# Mutating a minibinder against a Clp protease subunit

The target is the ATP-dependent Clp protease proteolytic subunit from Pseudomonadota.

Target sequence: MSAAIDEIAQNYKAATEIQLYLTSPGGDVDAGKMGYQIVKDSPIPVTTVNMSSVESSATLIYCGAKKRLTMDDSIFLLHAPTVHDARDRDFSENMLVEKNEFNSRFRNIIKNIYHTCTNLTDDQIDKITYSEDNHMLLDNQHALAVGIATGGLSHFMPADAAYYIHDNN

Starting binder sequence: MIIQIVLSPDDLSDEAYRRLKRIFERRYGKKLRLLEMGNGVALVAEDEDTVRLFQEFLSDGSYLEELEEEEEEEN

Computed backbone of the complex, before any changes:
């Protein structure tokens, strides 16, 4: 994504808008934060578009744009971060403290971003980011109501050029 | 001037993107530019007509079956 924005800035000096179409189950919260910042700080204004499903840390990337569109029958999933430990089941006290510090950092990243792109209250954001049981699955109507989406879209918009890339993260 | 970036969640390899380029160009008679980036490749449609045709091509979905067939033939 960052490389594509840089290439566009180099090759298309007349560009006035980048339209970023995405569908992603998310992944690493740090990658999502980086994507948020890249979109927010892009030298060419970015419009993000949910093509089908924007979930988890992908919602952070989506929130980086001021103009955020969602296509017909799309969904958003807002939920709590997790700290992965696939093979280690025994935890000493210092390991538990460390894991809690990572999770707390991830929660703060998510909370700060959701405050920028939703009208959710502090309490709602606290609930969503605390427990998976409080995840928020939004259709387009509800995404518009909570403000994460700023408008709808029924068809791909026309454009003067397009980059089609695989999202490895 | 408006530029699109389309991020796909698919697990298509760099080679699958090269095959996709060949399939599209054969079907529509339009060229896509292959761009090598640090972590992979991109296909670039460089005019409005090619953008529109590639959007239609992806929306159709039939290319997925053609990608699988070409992969089997190469092995």
């Amino acid at each position: 994504m960052s490389a594509a924005i840089d290439e566009i800035a180099q090759n298309y000096k007349a560009a006035t808008e980048i339209q970023l179409y995405l569908t992603s189950p998310g992944g690493d919260v740090d990658a999502g934060k980086m994507g948020y910042q890249i979109v927010k700080d892009s030298p060419i204004p970015v419009t993000t578009v949910n093509m089908s499903s924007v979930e988890s840390s992908a919602t952070l990337i989506y929130c980086g744009a001021k103009k955020r569109l969602t296509m017909d029958d799309s969904i958003f999933l807002l939920h709590a971060p997790t700290v992965h430990d696939a093979r280690d089941r025994d935890f000493s006290e210092n390991m538990l403290v460390e894991k809690n510090e990572f999770n707390s950092r991830f929660r703060n990243i998510i909370k700060n971003i959701y405050h920028t792109c939703t009208n959710l209250t502090d309490d709602q954001i606290d609930k969503i980011t605390y427990s998976e049981d409080n995840h928020m699955l939004l259709d387009n109507q509800h995404a518009l109501a909570v403000g994460i989406a700023t408008g709808g879209l029924s068809h791909f918009m026309p454009a003067d050029a397009a980059y089609y890339i695989h999202d490895n993260n | 001037m408006i530029i699109q970036i389309v991020l796909s969640p698919d697990d298509l390899s760099d080679e699958a993107y090269r095959r996709l380029k060949r399939i599209f160009e054969r079907r529509y008679g339009k060229k896509l530019r292959l761009l090598e980036m640090g972590n992979g490749v991109a296909l670039v449609a460089e005019d409005e007509d090619t953008v529109r045709l590639f959007q239609e091509f992806l929306s159709d979905g039939s290319y997925l079956e053609e990608l699988e067939e070409e992969e089997e033939e190469e092995n």

All structures are computed, and whether a mutation strengthens, weakens or preserves binding is likewise a prediction rather than a measurement.

1. The first round introduces Met1Trp, Glu46Ile and Val51Ile into the binder and comes out far behind the starting design in the prediction. At the tip of the first strand, Trp1 keeps target Tyr12 and Asp160 but trades side-chain contact with Ala14 and Ala15 for Ala161. Loop position 46 stays peripheral, while Ile51, in the second helix, adds target Ala159. Binder Ile3 loses target Ala161, perhaps through crowding by the larger residues. The start remains the baseline.

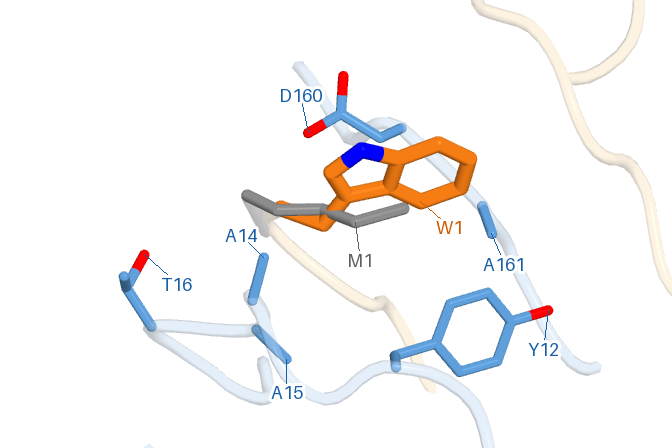
Met1Trp near target Tyr12, Ala14 and Asp160, with the old side chain gray, the new one orange and target residues blue. The close-ups each come from a single predicted structure, whose polar contacts are dashed; some don't hold up in repeat predictions, and the text doesn't count them.

2. Together, Gln4Arg, Leu7Gln and Ser8Glu are predicted to be advantageous. In the first strand, Arg4 gives up target Gln19 but keeps the hydrogen bond to the Met157 backbone, reaches Phe156 and bonds to Tyr164, as suits a long hydrogen-bond donor. Gln7 exchanges leucine's hydrophobic contacts for bonds to target Asp167 and the Thr23 backbone. In the following loop, Glu8 meets target Met51 but loses serine's backbone bonds to Ile165 and Asp167. The new polar links plausibly outweigh the losses, and all three mutations enter the baseline.

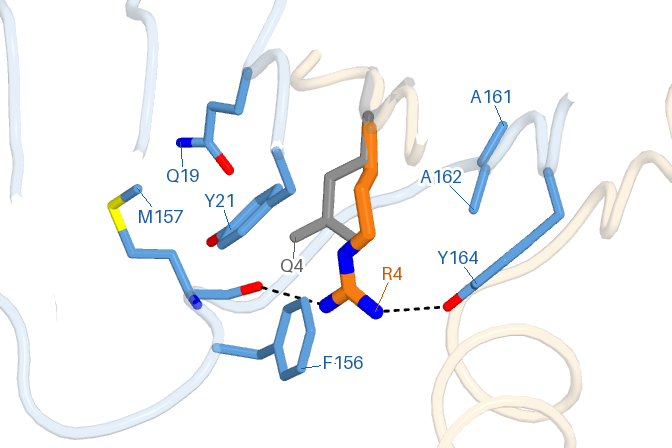
Gln4Arg with target Gln19, Phe156, Met157 and Tyr164.

3. Met1Tyr, Arg4Met and Gln7Val leave the design behind the baseline in the prediction. Tyr1 largely reproduces methionine's contacts. Met4 retains arginine's nonpolar contacts but cannot supply its bonds to target Met157 and Tyr164, and Val7 replaces the bond to target Asp167 with packing against Leu22 and Ile165. Hydrophobic contact seems a poor substitute for these polar links.

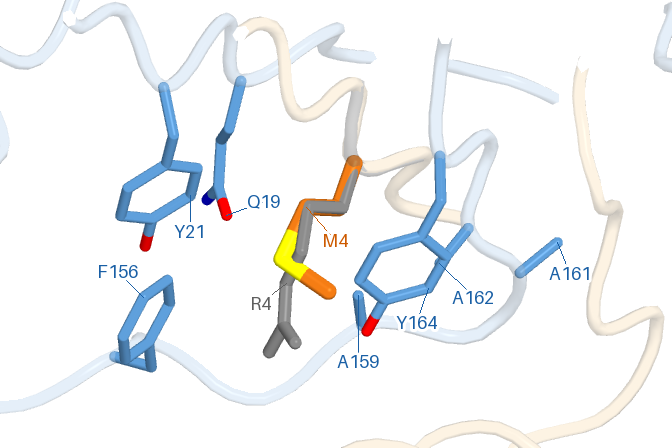
Arg4Met with target Tyr21, Phe156 and Tyr164.

4. The pair Val6Phe and Gln7Asn is predicted to be damaging. Phe6 extends to target Tyr21 and Phe156, while binder Arg4 loses Phe156 and its bond to Tyr164, suggesting competition for space. Asn7, a methylene shorter than glutamine, no longer bonds to target Tyr21, Thr23 or Asp167.

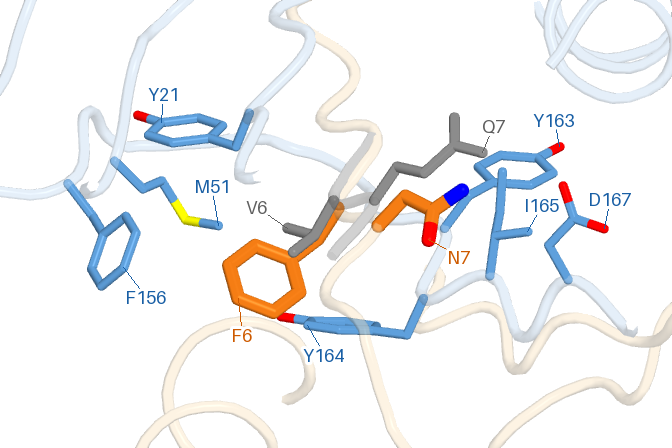
Val6Phe and Gln7Asn with target Tyr21, Phe156, Tyr164 and Asp167.

5. With Glu8Asn, Leu43Tyr and Phe54Lys, the prediction falls far behind the baseline. Asn8 swaps contact with target Met51 for a backbone bond to Ile165. Tyr43, in the third strand, loses leucine's backbone pairing with target Tyr164, and Lys54, in the second helix, only grazes the ring that phenylalanine rested against. Binder Arg4 also releases that tyrosine, so disruption around it is a likely cause.

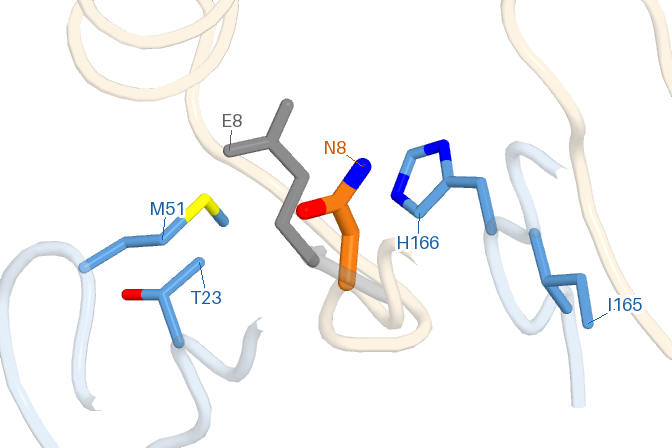
Glu8Asn with target Thr23, Met51, Ile165 and His166.

6. Ile5Phe, Val44Glu and Phe54Asn are predicted to be severely damaging. No reliable binding arrangement emerges, so only the old contacts offer clues. Binder Ile5 lies among target Ile8, Ile18, Leu20 and Ile165, where a ring may not fit. The other mutations put polar groups where third-strand Val44 meets target Tyr163 and Phe54 meets target Tyr164.

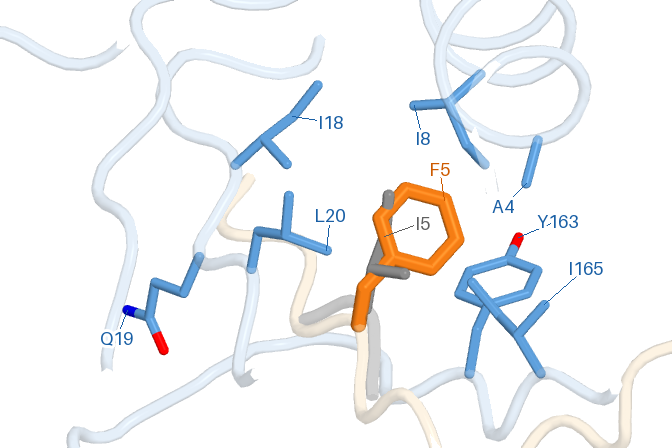
Ile5Phe with target Ile8, Ile18, Leu20 and Ile165.

7. Combining Val6Tyr with Ala45Ile puts the design behind in the prediction. Tyr6 adds target Phe156, and Ile45, in the third strand, adds Tyr164 while keeping its backbone bond to Ala162. However, binder Gln7 loses target Asp167, and binder Met37 loses Ile165. The extra bulk may unsettle other parts of the interface.

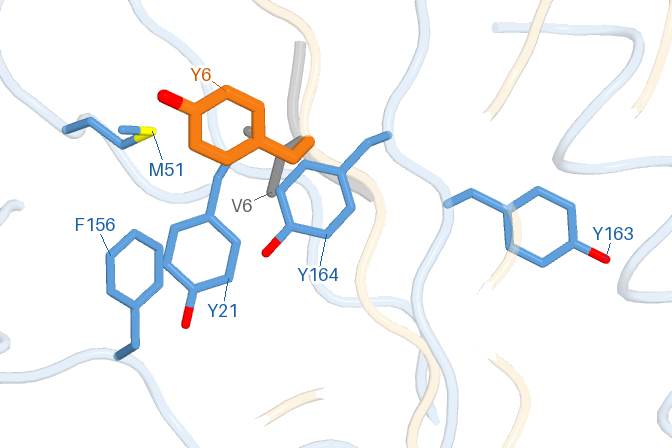
Val6Tyr with target Met51, Phe156 and Tyr164.

8. The modelled effect of Ile5Val and Asp47Trp is damaging. The smaller Val5 keeps its backbone pairing and picks up target Tyr163, but no longer reaches Ile8 or Ile18, probably underfilling this hydrophobic site. Trp47, in a loop, gains only a backbone bond to target Asp160, which aspartate merely brushed.

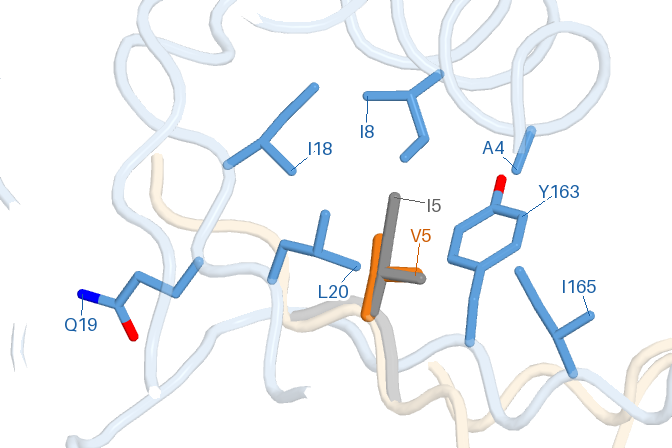
Ile5Val with target Ile8, Ile18, Leu20 and Tyr163.

9. A variant carrying Met37Leu and Phe54Trp also comes out behind in the prediction. In the second strand, Leu37 keeps target Ile165 but lacks methionine's reach to Ala3. Trp54 still lies against target Tyr164, yet binder Gln55 and Leu58 lose it, as though the larger ring displaced its helical neighbours.

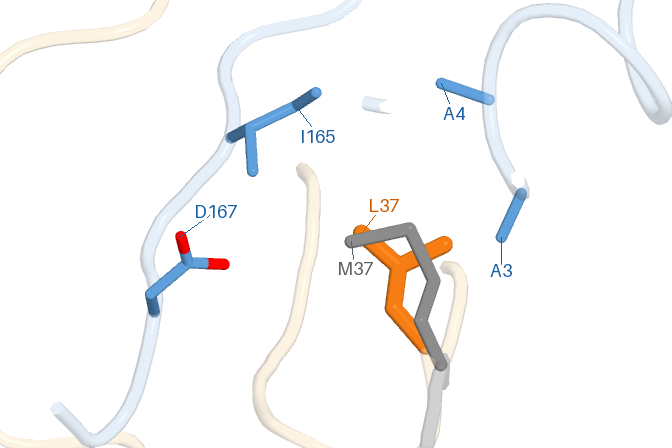
Met37Leu with target Ala3, Ala4 and Ile165.

10. Val6Leu, Gln7Leu and Val51Met are jointly predicted to be damaging. Leu6 adds target Phe156 and Met51 of the binder adds target Asp160, but binder Arg4 loses its bond to Tyr164. Leu7 nestles against target Leu22 and Ile165 without glutamine's bonds to Thr23 and Asp167. As in round 3, added nonpolar contact apparently fails to repay lost hydrogen bonds.

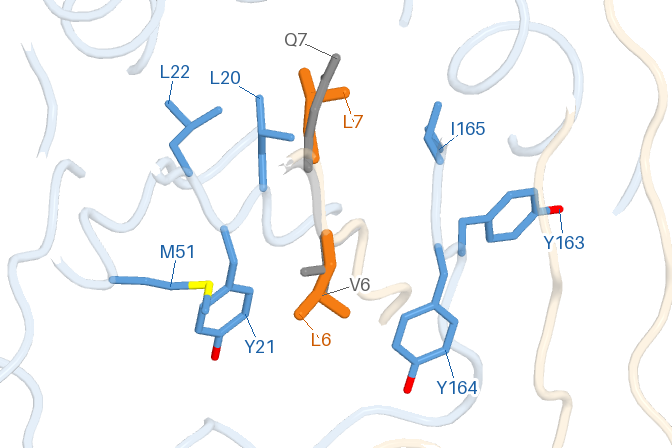
Val6Leu and Gln7Leu with target Leu22, Met51, Tyr164 and Ile165.

11. Tyr17Trp and Val41Glu bring the design out ahead in the prediction. In the first helix, Tyr17 contacts only target His166, whereas the broader tryptophan ring spans Tyr164, Ile165 and His166. Glu41, in the third strand, loses valine's packing against target His166 but retains the backbone bond. Wider coverage of this target strand is a plausible explanation, though the mutations are not tested separately. Both join the baseline.

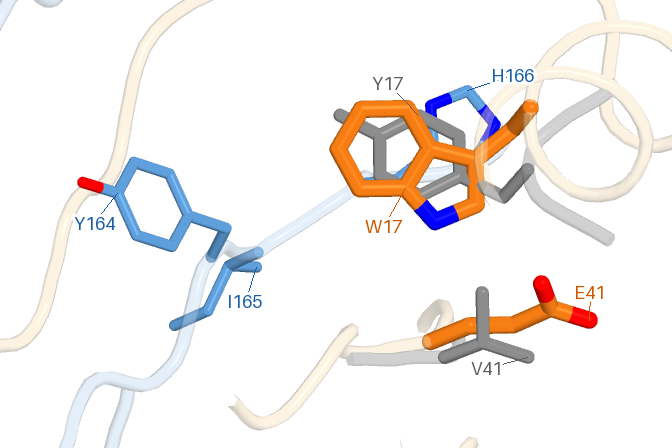
Tyr17Trp and Val41Glu with target Tyr164, Ile165 and His166.

12. For Arg4Glu, Met37Phe and Glu46Ala, the predicted damage is severe, and the binder cannot be placed with confidence. Glutamate reverses the charge at position 4 and cannot donate a hydrogen bond to the target Met157 backbone. Phe37 puts a rigid ring where flexible methionine meets target Ala3 and Ile165, while Ala46 shortens a side chain at the margin of the interface.

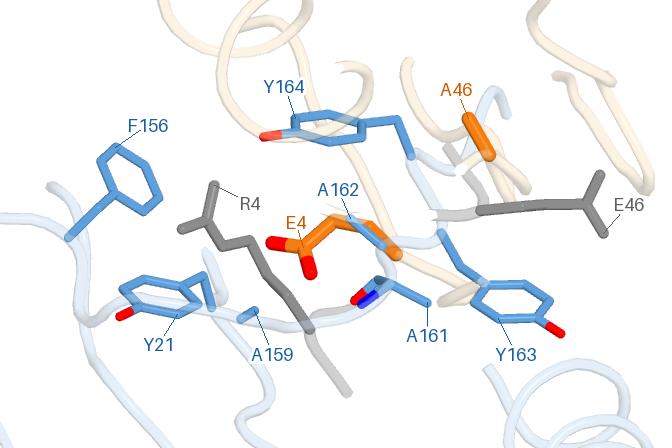
Arg4Glu and Glu46Ala, overlaid on the baseline pose, with target Tyr21, Phe156, Ala161 and Tyr164.

13. Arg4Glu, Ile5Glu and Leu43Ile come out far behind in the prediction, again without a dependable model of the complex. Beyond the reversal at position 4, Glu5 would bury a charge among target Ile8, Ile18 and Leu20, which is generally costly. Ile43 alters the branching of a residue whose backbone pairs with target Tyr164.

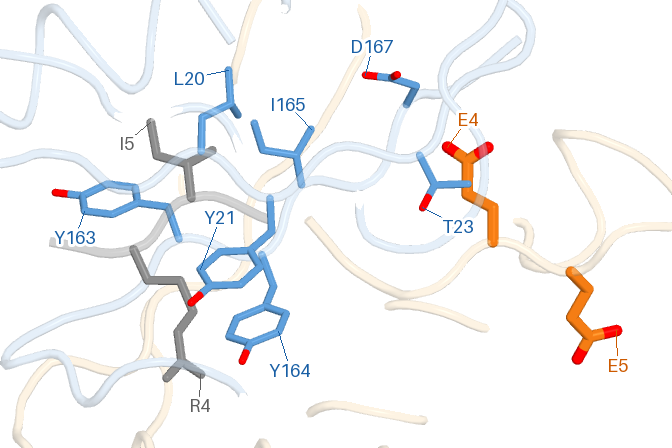
Arg4Glu and Ile5Glu, overlaid on the baseline pose, with target Leu20, Tyr21, Tyr164 and Ile165.

14. Introducing Met1Phe and Gln55Met is predicted to be damaging. Phe1 adds target Ala161 but loses part of the hydrogen bonding to Thr16. In the second helix, Met55 keeps target Phe156 but lacks the amide that bonds to Tyr164. Either polar loss could contribute.

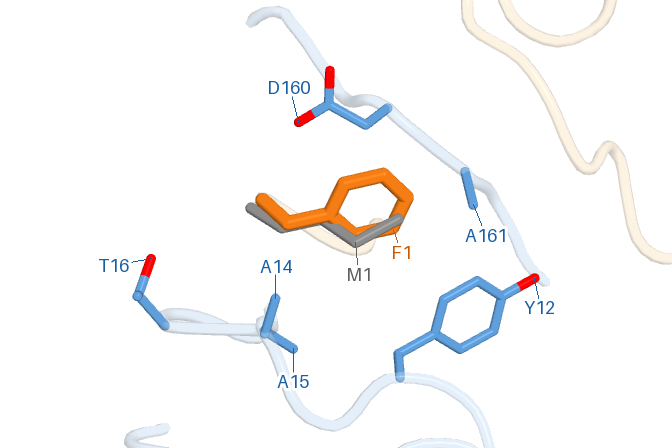
Met1Phe with target Tyr12, Thr16, Asp160 and Ala161.

15. Val6Leu with Gln7Tyr trails the baseline in the prediction. Leu6 gains target Tyr21 and Phe156. Tyr7 keeps target Ile165 and bonds to the backbone of the target's Met1, but abandons Tyr21, Leu22, Thr23 and Asp167. The ring seems to pull this end of the strand away from its partners.

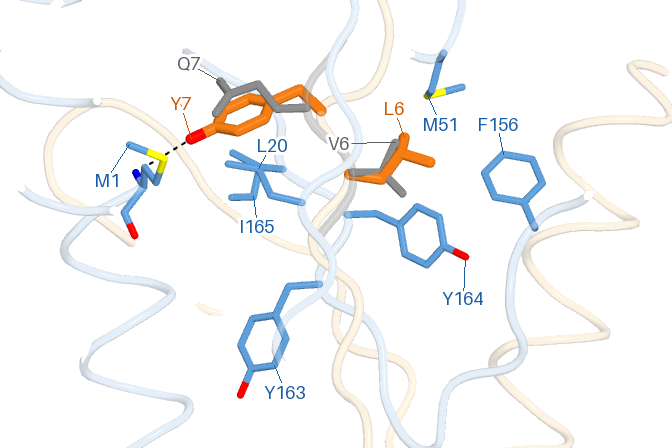
Val6Leu and Gln7Tyr with target Met1, Leu20, Phe156 and Ile165.

16. The set Leu12Ile, Arg33His and Glu46Gln is predicted to be damaging. Ile12, a loop residue, gains a backbone hydrogen bond to target Asn169 where leucine only skirted His166, and position 46 remains peripheral. In the second strand, the shorter, mostly neutral His33 forfeits arginine's salt bridge with target Glu7, a likely cost. Binder Gln7 also loses target Leu22 and Thr23, for no evident reason.

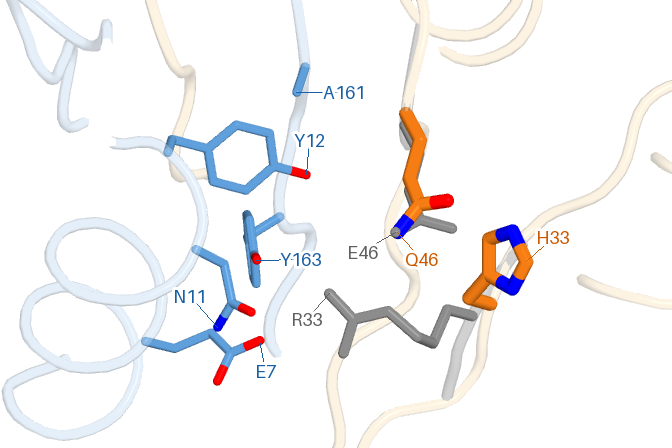
Glu46Gln and Arg33His with target Glu7, Tyr12 and Ala161.

17. Arg4Tyr, Val6Thr and Glu8Arg come out far behind in the prediction. Tyr4 keeps the bond to the target Met157 backbone but loses Phe156 and Tyr164. The more polar Thr6 loses target Met51, as does Arg8, which turns to Ile165 and His166. Binder Gln7 no longer pairs with target Tyr21 and Thr23, suggesting that the strand frays.

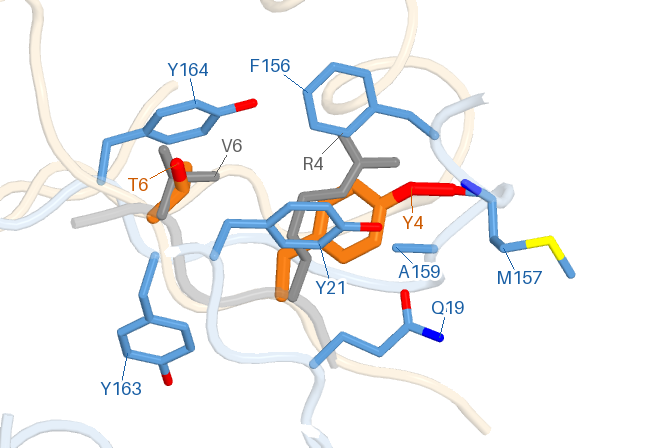
Arg4Tyr and Val6Thr with target Tyr21, Phe156, Met157 and Tyr164.

The best design is the baseline from round 11, carrying Gln4Arg, Leu7Gln, Ser8Glu, Tyr17Trp and Val41Glu. It comes out far ahead of the start in the prediction, with a confidently modelled interface.

Final binder sequence: MIIRIVQEPDDLSDEAWRRLKRIFERRYGKKLRLLEMGNGEALVAEDEDTVRLFQEFLSDGSYLEELEEEEEEEN

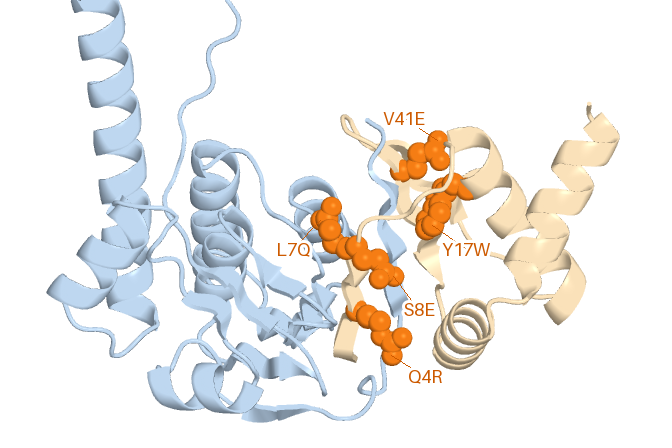
The final complex, with the target pale blue, the binder pale orange and side chains that differ from the start as orange spheres.

The predictions favor a binder whose first strand pairs with both the target's Glu17–Tyr21 and Ala161–Ile165 strands, while its third strand pairs with the latter from the other side. Because mutations always come in groups, the preferences at single positions are inferences. Binder position 4 appears to need a long donor, arginine, reaching target Met157 and Tyr164. Position 5 suits isoleucine in the hydrophobic site around target Leu20, position 6 a compact valine, and position 7 a glutamine reaching target Asp167.

Around this core, the models favor binder Trp17 across target Tyr164–His166, binder Phe54 and Gln55 against target Tyr164, binder Arg33 opposite target Glu7, and flexible methionines at positions 1 and 37. They argue against acidic residues at positions 4 and 5, extra bulk at 1, 6 and 51, polar replacements at 54, and hydrophobic contact gained at the expense of hydrogen bonds or strand pairing.